Biochemist: A tryptophan sits on a strand of our target, a bacterial single-stranded DNA-binding protein, and a minibinder of 93 residues is designed to lie against it.

The target's sequence is: MLNKAMLIGRLGAAPEIRYTQSGIPVATFQIATNERWTNKDGGKEERTEWHRIVVWNQLAEICEKHLNKGKLVYIEGPIRTREYQDKEGNTKRITEVVARNMQMLDRAGDGRKEEVPPPAEDDIPF

The starting binder is: SLPLYNLFKKMRKGSEGFVETALSPAQKKEVNALMDRVEADFTPRNVAALISALEKIQRENKGMTPAQAWHLPDMIGPLNYIRDELEDEEAAQ

Computed backbone of the complex, before any changes:
């Protein structure tokens, strides 16, 4: 069995880091990927997909220290789907990539920013 | 590996209060037995069994305040990370 996502995209905001109750670091951020194509009528179309990234342990601290809005990164890791309760008690599902590998692809200062803001992530544990 | 084992023990120690106070007697007994099994035989299979038990508790969510229930992601997240790393170590052998 294989569960591996590989993504190249740009951060929508700086990573947020927290420490679990046991003191284990976890960082979260979102990256945008863009698709562009020509439809059957010759028109240009574009779609932006946002991916929630979760990073544990030492790599979490590396991400928080070095990544910021607009940074281009390579992310690799398994896809996980989990449930959580929002503040109204509704069960929600979230799909995330748990990064096991991260590589910065920009030279320092080369970040390009996306105009579309990332989705809001209220009350998600982490 | 020893770093992953130490991470498991760190998670276990940090979750002791939750296990002792928020879980029913039956849940506490099962979780502690599974934790003991992971410590005695540190394999992806034994970690996965512990994850499954915790996920069941999370789905049932009986008698816990929202604050108590948030402990479960703090346990399940690191355990998933540990299991995945252990699986990679086994595949590399």
């Amino acid at each position: 069995m294989l569960n591996k996502a590989m993504l190249i995209g740009r951060l929508g905001a700086a990573p947020e880091i927290r420490y679990t109750q046991s003191g284990i670091p976890v960082a979260t951020f979102q990256i945008a990927t863009n698709e562009r194509w020509t439809n059957k009528d010759g028109g240009k179309e574009e779609r932006t997909e946002w991916h929630r990234i979760v990073v544990w342990n030492q790599l979490a601290e590396i991400c928080e220290k070095h990544l910021n809005k607009g940074k281009l990164v390579y992310i690799e890791g398994p896809i996980r789907t989990r449930e959580y309760q929002d503040k109204e008690g509704n069960t929600k599902r979230i799909t995330e990539v748990v990064a096991r590998n991260m590589q910065m692809l920009d030279r320092a200062g080369d970040g390009r920013k996306e105009e579309v803001p990332p989705p809001a992530e209220d009350d998600i544990p982490f | 590996s020893l770093p992953l084992y130490n991470l498991f023990k760190k998670m276990r120690k940090g979750s002791e209060g939750f296990v002792e106070t928020a879980l029913s007697p039956a849940q506490k007994k099962e979780v502690n037995a599974l934790m003991d099994r992971v410590e005695a035989d540190f394999t992806p299979r034994n970690v996965a069994a512990l994850i499954s038990a915790l996920e069941k508790i999370q789905r049932e969510n009986k008698g816990m305040t929202p604050a108590q229930a948030w402990h479960l992601p703090d346990m399940i997240g690191p355990l998933n990370y540990i299991r995945d790393e252990l699986e990679d170590e086994e595949a590399a052998q």

How do they meet?

Structural biologist: All the structures and outcomes here are computed predictions, scored at the interface, rather than measurements. The binder's helices 1 and 4 meet the target's W56 and I24, its loop from Q21 to S22, and its arginines R18, R80 and R100. Helix 4 also reaches P125 at the target's tail. Each step changes the binder and is compared with the current lead, initially the starting design.

Biochemist: We begin with L7I in helix 1, where leucine rests against the target's I24 and N57. What happens?

Structural biologist: The variant is inferior by the score. I7 only grazes those two residues. Isoleucine branches closer to the backbone than leucine, so it probably puts less bulk where the target can meet it.

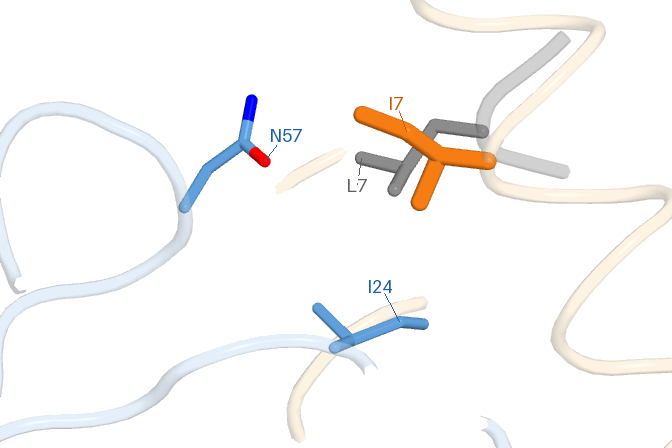
L7I beside the target's I24 and N57, with the old side chain gray, the new one orange and target residues blue. In every panel, a dashed line is a polar contact in that particular model; only those that persist from model to model count as bonds in the text.

Biochemist: What about P73S in helix 4? The proline lies against the target's P125.

Structural biologist: By the score, serine is inferior. It still touches P125, so the contacts leave the decline unexplained.

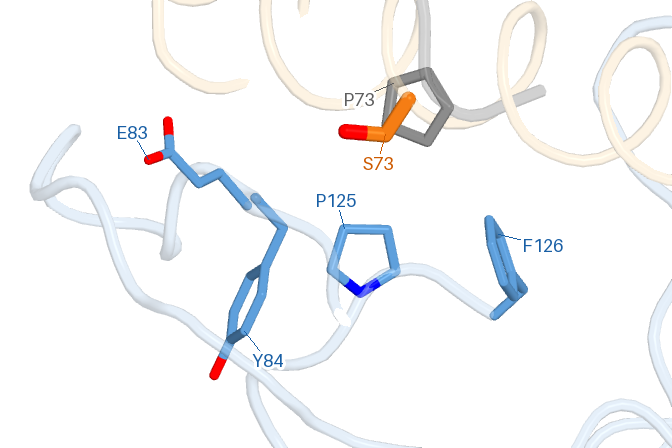
P73S with the target's E83, Y84, P125 and F126.

Biochemist: Next is P78Y+E85F, both in helix 4. P78 contacts the target's I24 and W56, while E85 lies along the target's R100 and forms a salt bridge with it.

Structural biologist: This pair is far inferior, and the prediction finds no reliable placement for the binder. Tyrosine may crowd the nonpolar patch, and phenylalanine cannot supply the salt bridge. Either could be responsible.

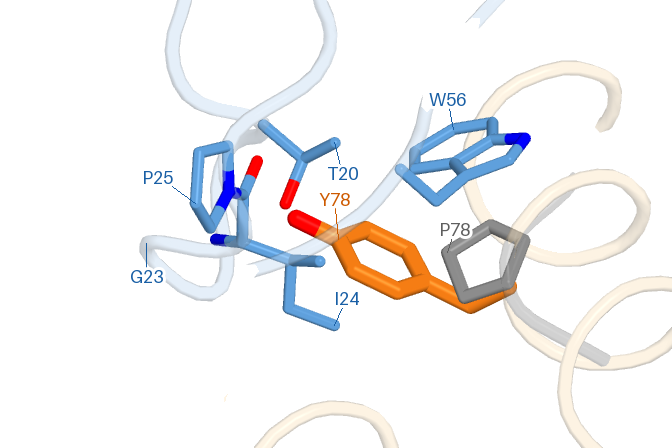
P78Y overlaid on the earlier design's pose, near the target's T20, I24 and W56.

Biochemist: How does L7R+G14Y fare in helix 1? L7 meets the target's I24 and N57, and G14 just brushes its S22.

Structural biologist: It is inferior by a wide margin, with no trustworthy binding arrangement. A charge beside I24 could be costly, as could a large ring where glycine sat close to the target's loop.

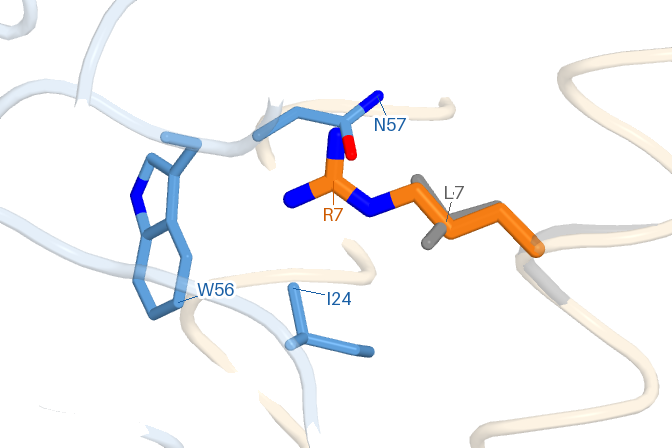
L7R overlaid on the earlier design's pose, with the target's I24, W56 and N57.

Biochemist: Take G17K+P78L. G17, in helix 1, has no consistent target contact, and P78 sits on the target's I24 and W56.

Structural biologist: That is superior by the score, and both changes enter the current lead. L78 meets the same two residues, K17 makes no regular contact, and the binder's K10 loses a hydrogen bond to the backbone of the target's G23. Leucine plausibly covers the nonpolar patch better. Replacing either glycine or proline can also steady a helix, so neither change gets sole credit.

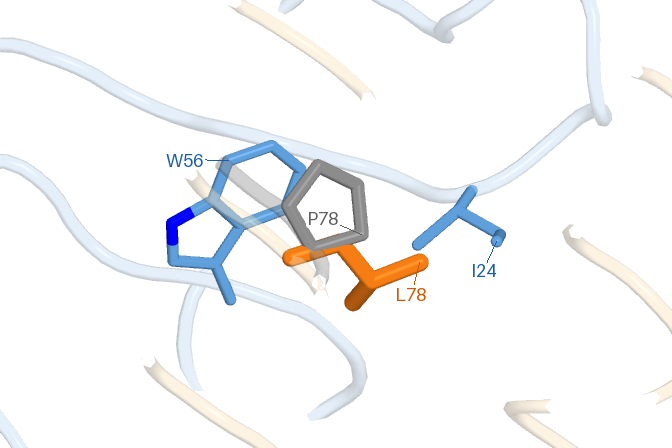
P78L with the target's I24 and W56.

Biochemist: Then comes M11Q+G14A in helix 1. M11 has a backbone hydrogen bond with the target's S22, and G14 lightly touches the target's Q21 and S22.

Structural biologist: The score marks it as far inferior. Q11 hydrogen-bonds to S22 and A14 presses against it, while the binder's L7 loses contact with the target's N57. The added methyl might displace helix 1, or methionine's nonpolar bulk might be missed. New contacts do not guarantee a better interface.

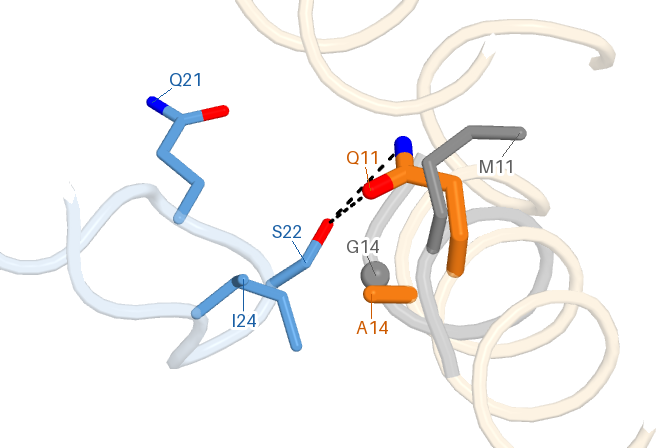
M11Q+G14A with the target's Q21, S22 and I24.

Biochemist: And K10M+L78V? K10, in helix 1, lies against the target's G23 and I24, and L78 covers its I24 and W56.

Structural biologist: The result is greatly inferior, and the binder's position becomes uncertain. Methionine lacks lysine's charged tip, and valine has less reach than leucine. Both changes border I24, and their effects cannot be separated.

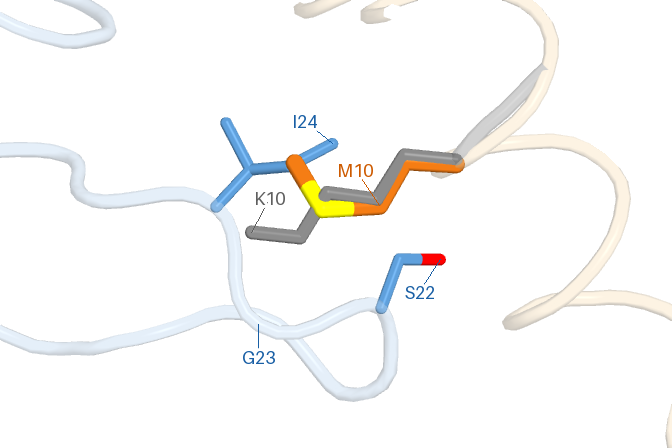
K10M overlaid on the earlier design's pose, near the target's S22, G23 and I24.

Biochemist: K10I+H71F replaces the same lysine by the target's G23 and I24, plus a helix 4 histidine that touches and hydrogen-bonds to the target's Q21.

Structural biologist: This too is far inferior by the score, without a dependable model of the complex. Phenylalanine's ring cannot make histidine's hydrogen bond, and isoleucine is shorter than lysine and wholly nonpolar. Either loss might loosen the hold on that loop.

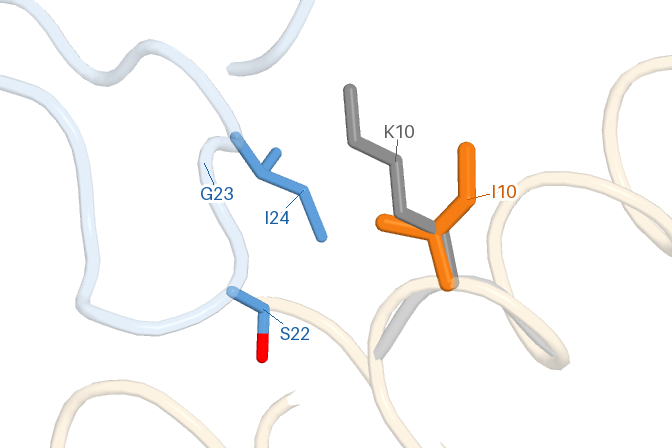
K10I overlaid on the earlier design's pose, beside the target's S22, G23 and I24.

Biochemist: What does L78M+D84Q do in helix 4? L78 rests on the target's I24 and W56. D84 forms a salt bridge with the target's R80 and touches its R100.

Structural biologist: It comes out markedly inferior, and no convincing docked arrangement emerges. Removing a negative charge near two arginines is a plausible cause, though the more flexible methionine may contribute.

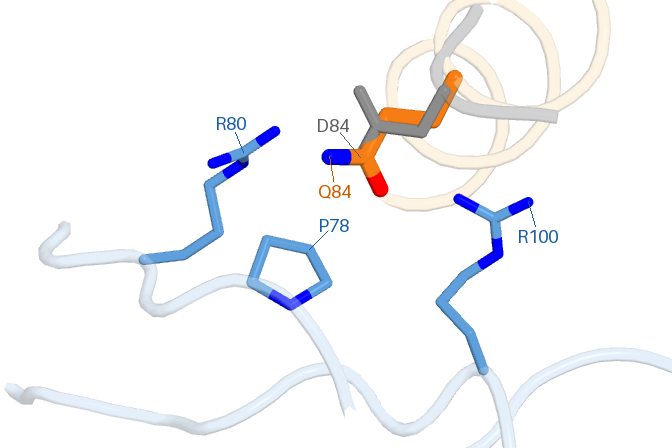
D84Q with the target's P78, R80 and R100.

Biochemist: Now K10F by itself, again replacing the lysine against the target's G23 and I24.

Structural biologist: That single change is far inferior by the score, leaving the binder without a reliable placement. Methionine, isoleucine and phenylalanine here all accompany large declines, although only phenylalanine is isolated. I infer that this spot suits a flexible chain with a polar tip, able to approach the target's backbone.

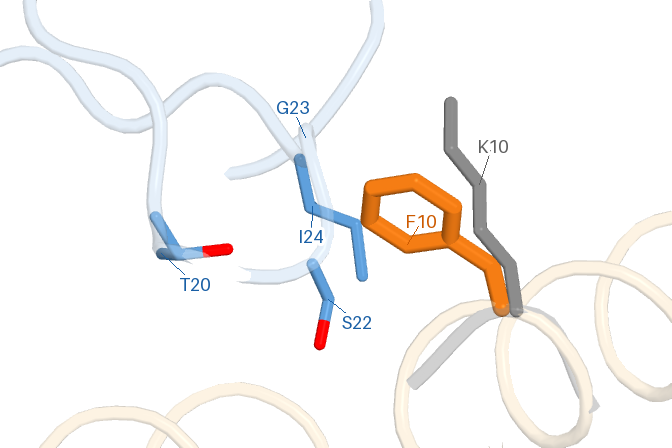
K10F overlaid on the earlier design's pose, with the target's T20, S22, G23 and I24.

Biochemist: Consider M64F+W70Q. M64 is in a binder loop with no lasting target contact, and W70, in helix 4, leans on the target's P125.

Structural biologist: The score rates this pair superior, so both join the current lead. F64 also makes no consistent contact, and Q70 only skims the target's R18. The contacts offer no clear explanation. Shedding the large ring could let the target's tail settle differently, or F64 could act within the binder.

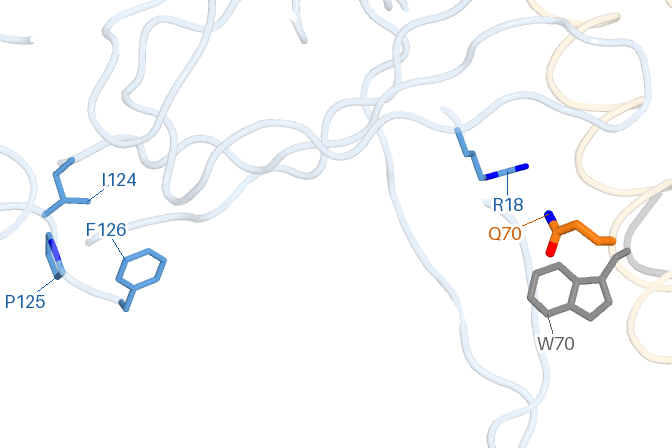
W70Q with the target's R18, I124, P125 and F126.

Biochemist: What about P73Q? In the current lead, that proline no longer touches the target consistently.

Structural biologist: Glutamine is superior by the score and is carried forward. Q73 lies against the target's F126, and the binder's Q70 now does too. Glutamine has more reach than proline or serine, which may help it meet that ring, although serine appears only in an earlier background.

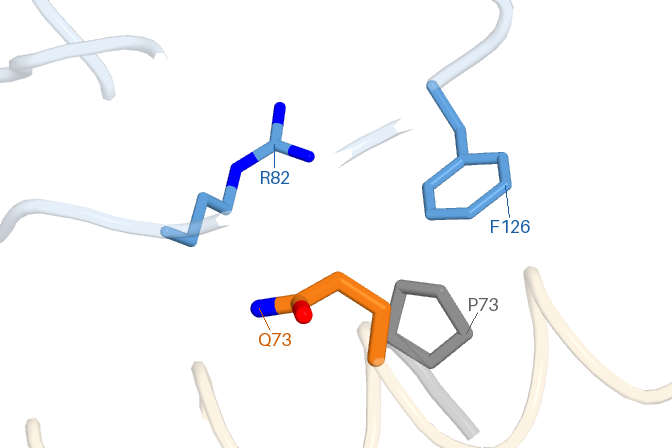
P73Q with the target's R82 and F126.

Biochemist: Next, L7M+Q70L. L7 contacts the target's I24 and N57, and Q70 its F126.

Structural biologist: The score is essentially level, so the current lead stays. M7 keeps only N57, L70 still meets F126, and the binder's K10 loses the target's I24. Position 70 may not need a polar group, though opposing effects could be cancelling.

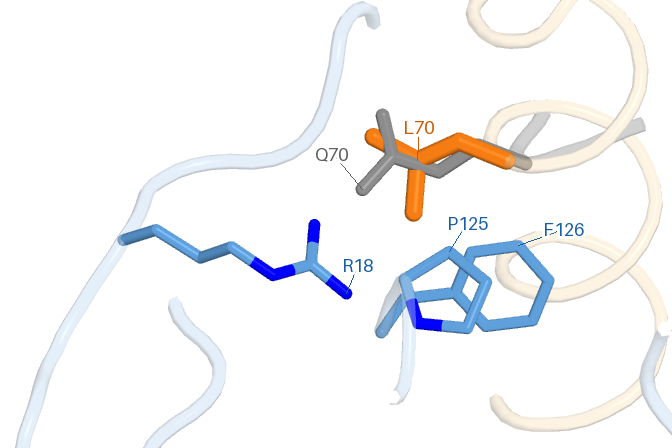
Q70L with the target's R18, P125 and F126.

Biochemist: How about L78I+R83Q in helix 4? L78 sits on the target's I24 and W56, and the binder's R83 is close to a like charge, the target's R80.

Structural biologist: It is neither superior nor inferior, and is not kept. I78 holds both contacts, Q83 has no regular partner, and the binder's Y81 gains the target's N57. Isoleucine seems tolerated here, while removing the expected repulsion brings no net gain in this pairing.

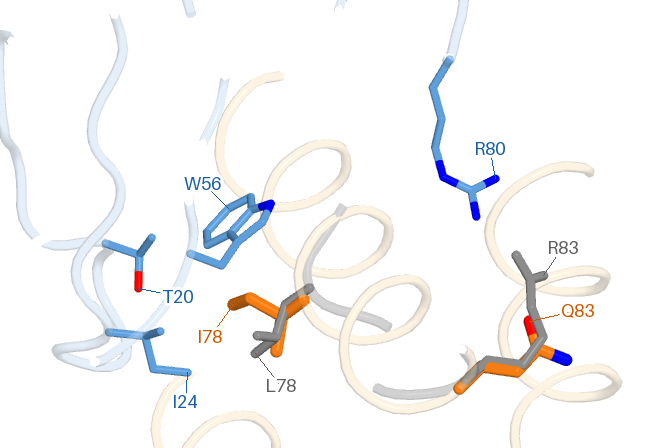
L78I+R83Q with the target's T20, I24, W56 and R80.

Biochemist: P66A replaces a helix 4 proline that makes no consistent contact with the target.

Structural biologist: The score hardly moves, and the proline stays. Alanine makes no such contact either, so the position probably matters little to the interface.

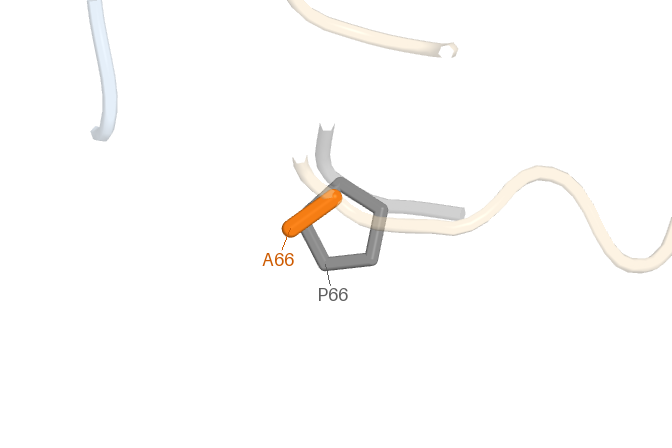
P66A, with no target residue close enough to be drawn.

Biochemist: What happens with D74Q+Y81W in helix 4? D74 forms a salt bridge with the target's R18 and touches its T20, while Y81 rests on its W56.

Structural biologist: By the score, it is far inferior. Q74 touches the target's T20 and F126, W81 touches W56 and N57, and the binder's K10 gains a backbone hydrogen bond with the target's S22. But the salt bridge is gone. That loss may outweigh the additions, though the larger ring could share the blame.

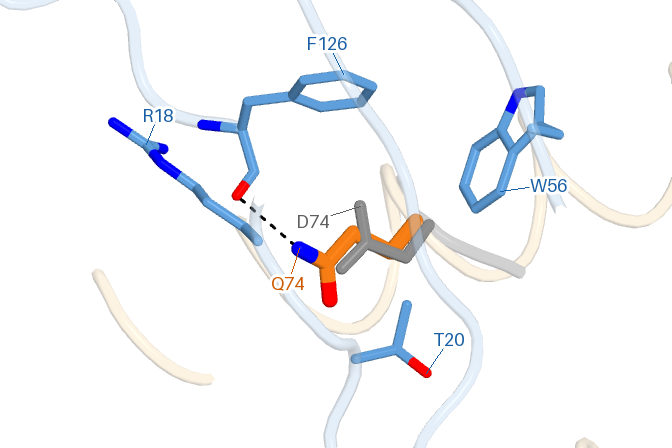
D74Q with the target's R18, T20, W56 and F126.

Biochemist: And A69M, at a helix 4 position with no regular target contact?

Structural biologist: It is about equal by the score and is not adopted. M69 finds no steady partner. The binder's Q73 gains a hydrogen bond to the backbone of the target's E83, while both Q70 and Q73 lose the target's F126. Those shifts may offset each other.

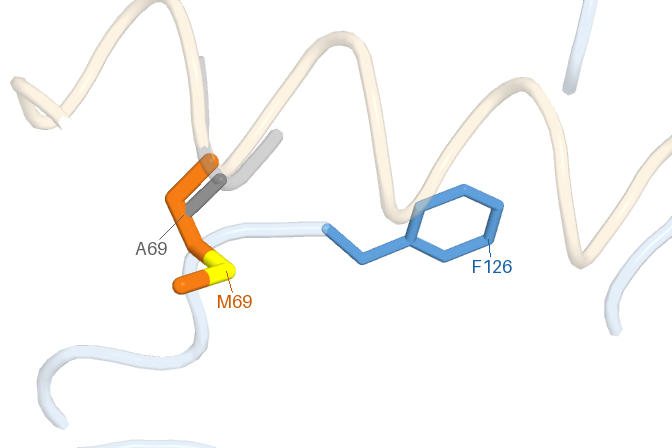
A69M with the target's F126.

Biochemist: Then D74F+D88L in helix 4. D74 pairs with the target's R18 and touches its T20, and D88 lies against its R100 in another salt bridge.

Structural biologist: The variant is far inferior, and the prediction cannot place it with confidence. Two acids facing arginines become nonpolar, which probably removes attraction at two separate points, though neither change is isolated.

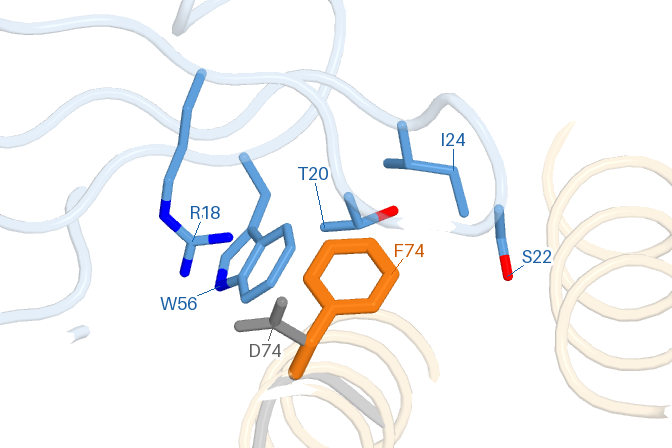
D74F overlaid on the earlier design's pose, near the target's R18, T20, I24 and W56.

Biochemist: Which design is best overall?

Structural biologist: The one carrying G17K+M64F+W70Q+P73Q+P78L. It is far superior to the start by the score, and its predicted interface is confident, though real binding is unknown.

Its sequence is: SLPLYNLFKKMRKGSEKFVETALSPAQKKEVNALMDRVEADFTPRNVAALISALEKIQRENKGFTPAQAQHLQDMIGLLNYIRDELEDEEAAQ

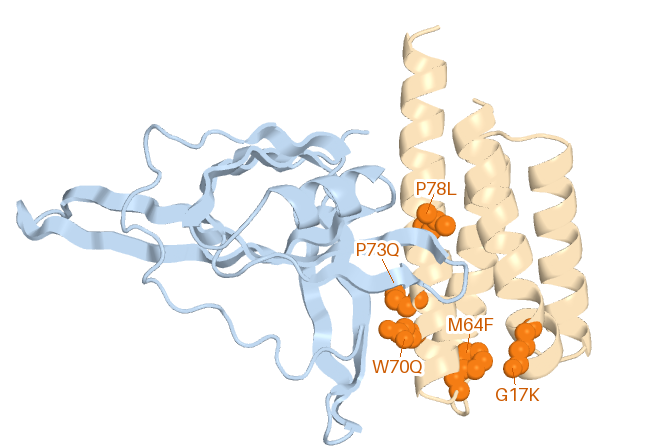
The whole final complex, with the target pale blue, the binder pale orange and side chains that differ from the start as orange spheres.

Biochemist: So what does this target want from a binder?

Structural biologist: The predictions favor a nonpolar center flanked by polar contacts. The binder's L7 and L78 cover the target's I24, with L78 and Y81 on its W56. Leucine suits both of those aliphatic positions, and isoleucine appears acceptable at 78 but less so at 7. Along the target's stretch from Q21 to G23, the binder's K10 and H71 supply hydrogen bonds, helped by backbone bonds involving M11 and A67. Its Q70 and Q73 meet the target's F126, with some apparent freedom at 70.

The predictions also favor acids opposite the target's arginines: the binder's D74 for R18, D84 for R80, and E85 and D88 for R100. Every variant that removes one falls sharply, although always alongside a second change. With the same caution, they argue against enlarging the binder's G14 or putting tyrosine at 78. Above all, they favor keeping those acids and avoiding a nonpolar replacement for the binder's K10.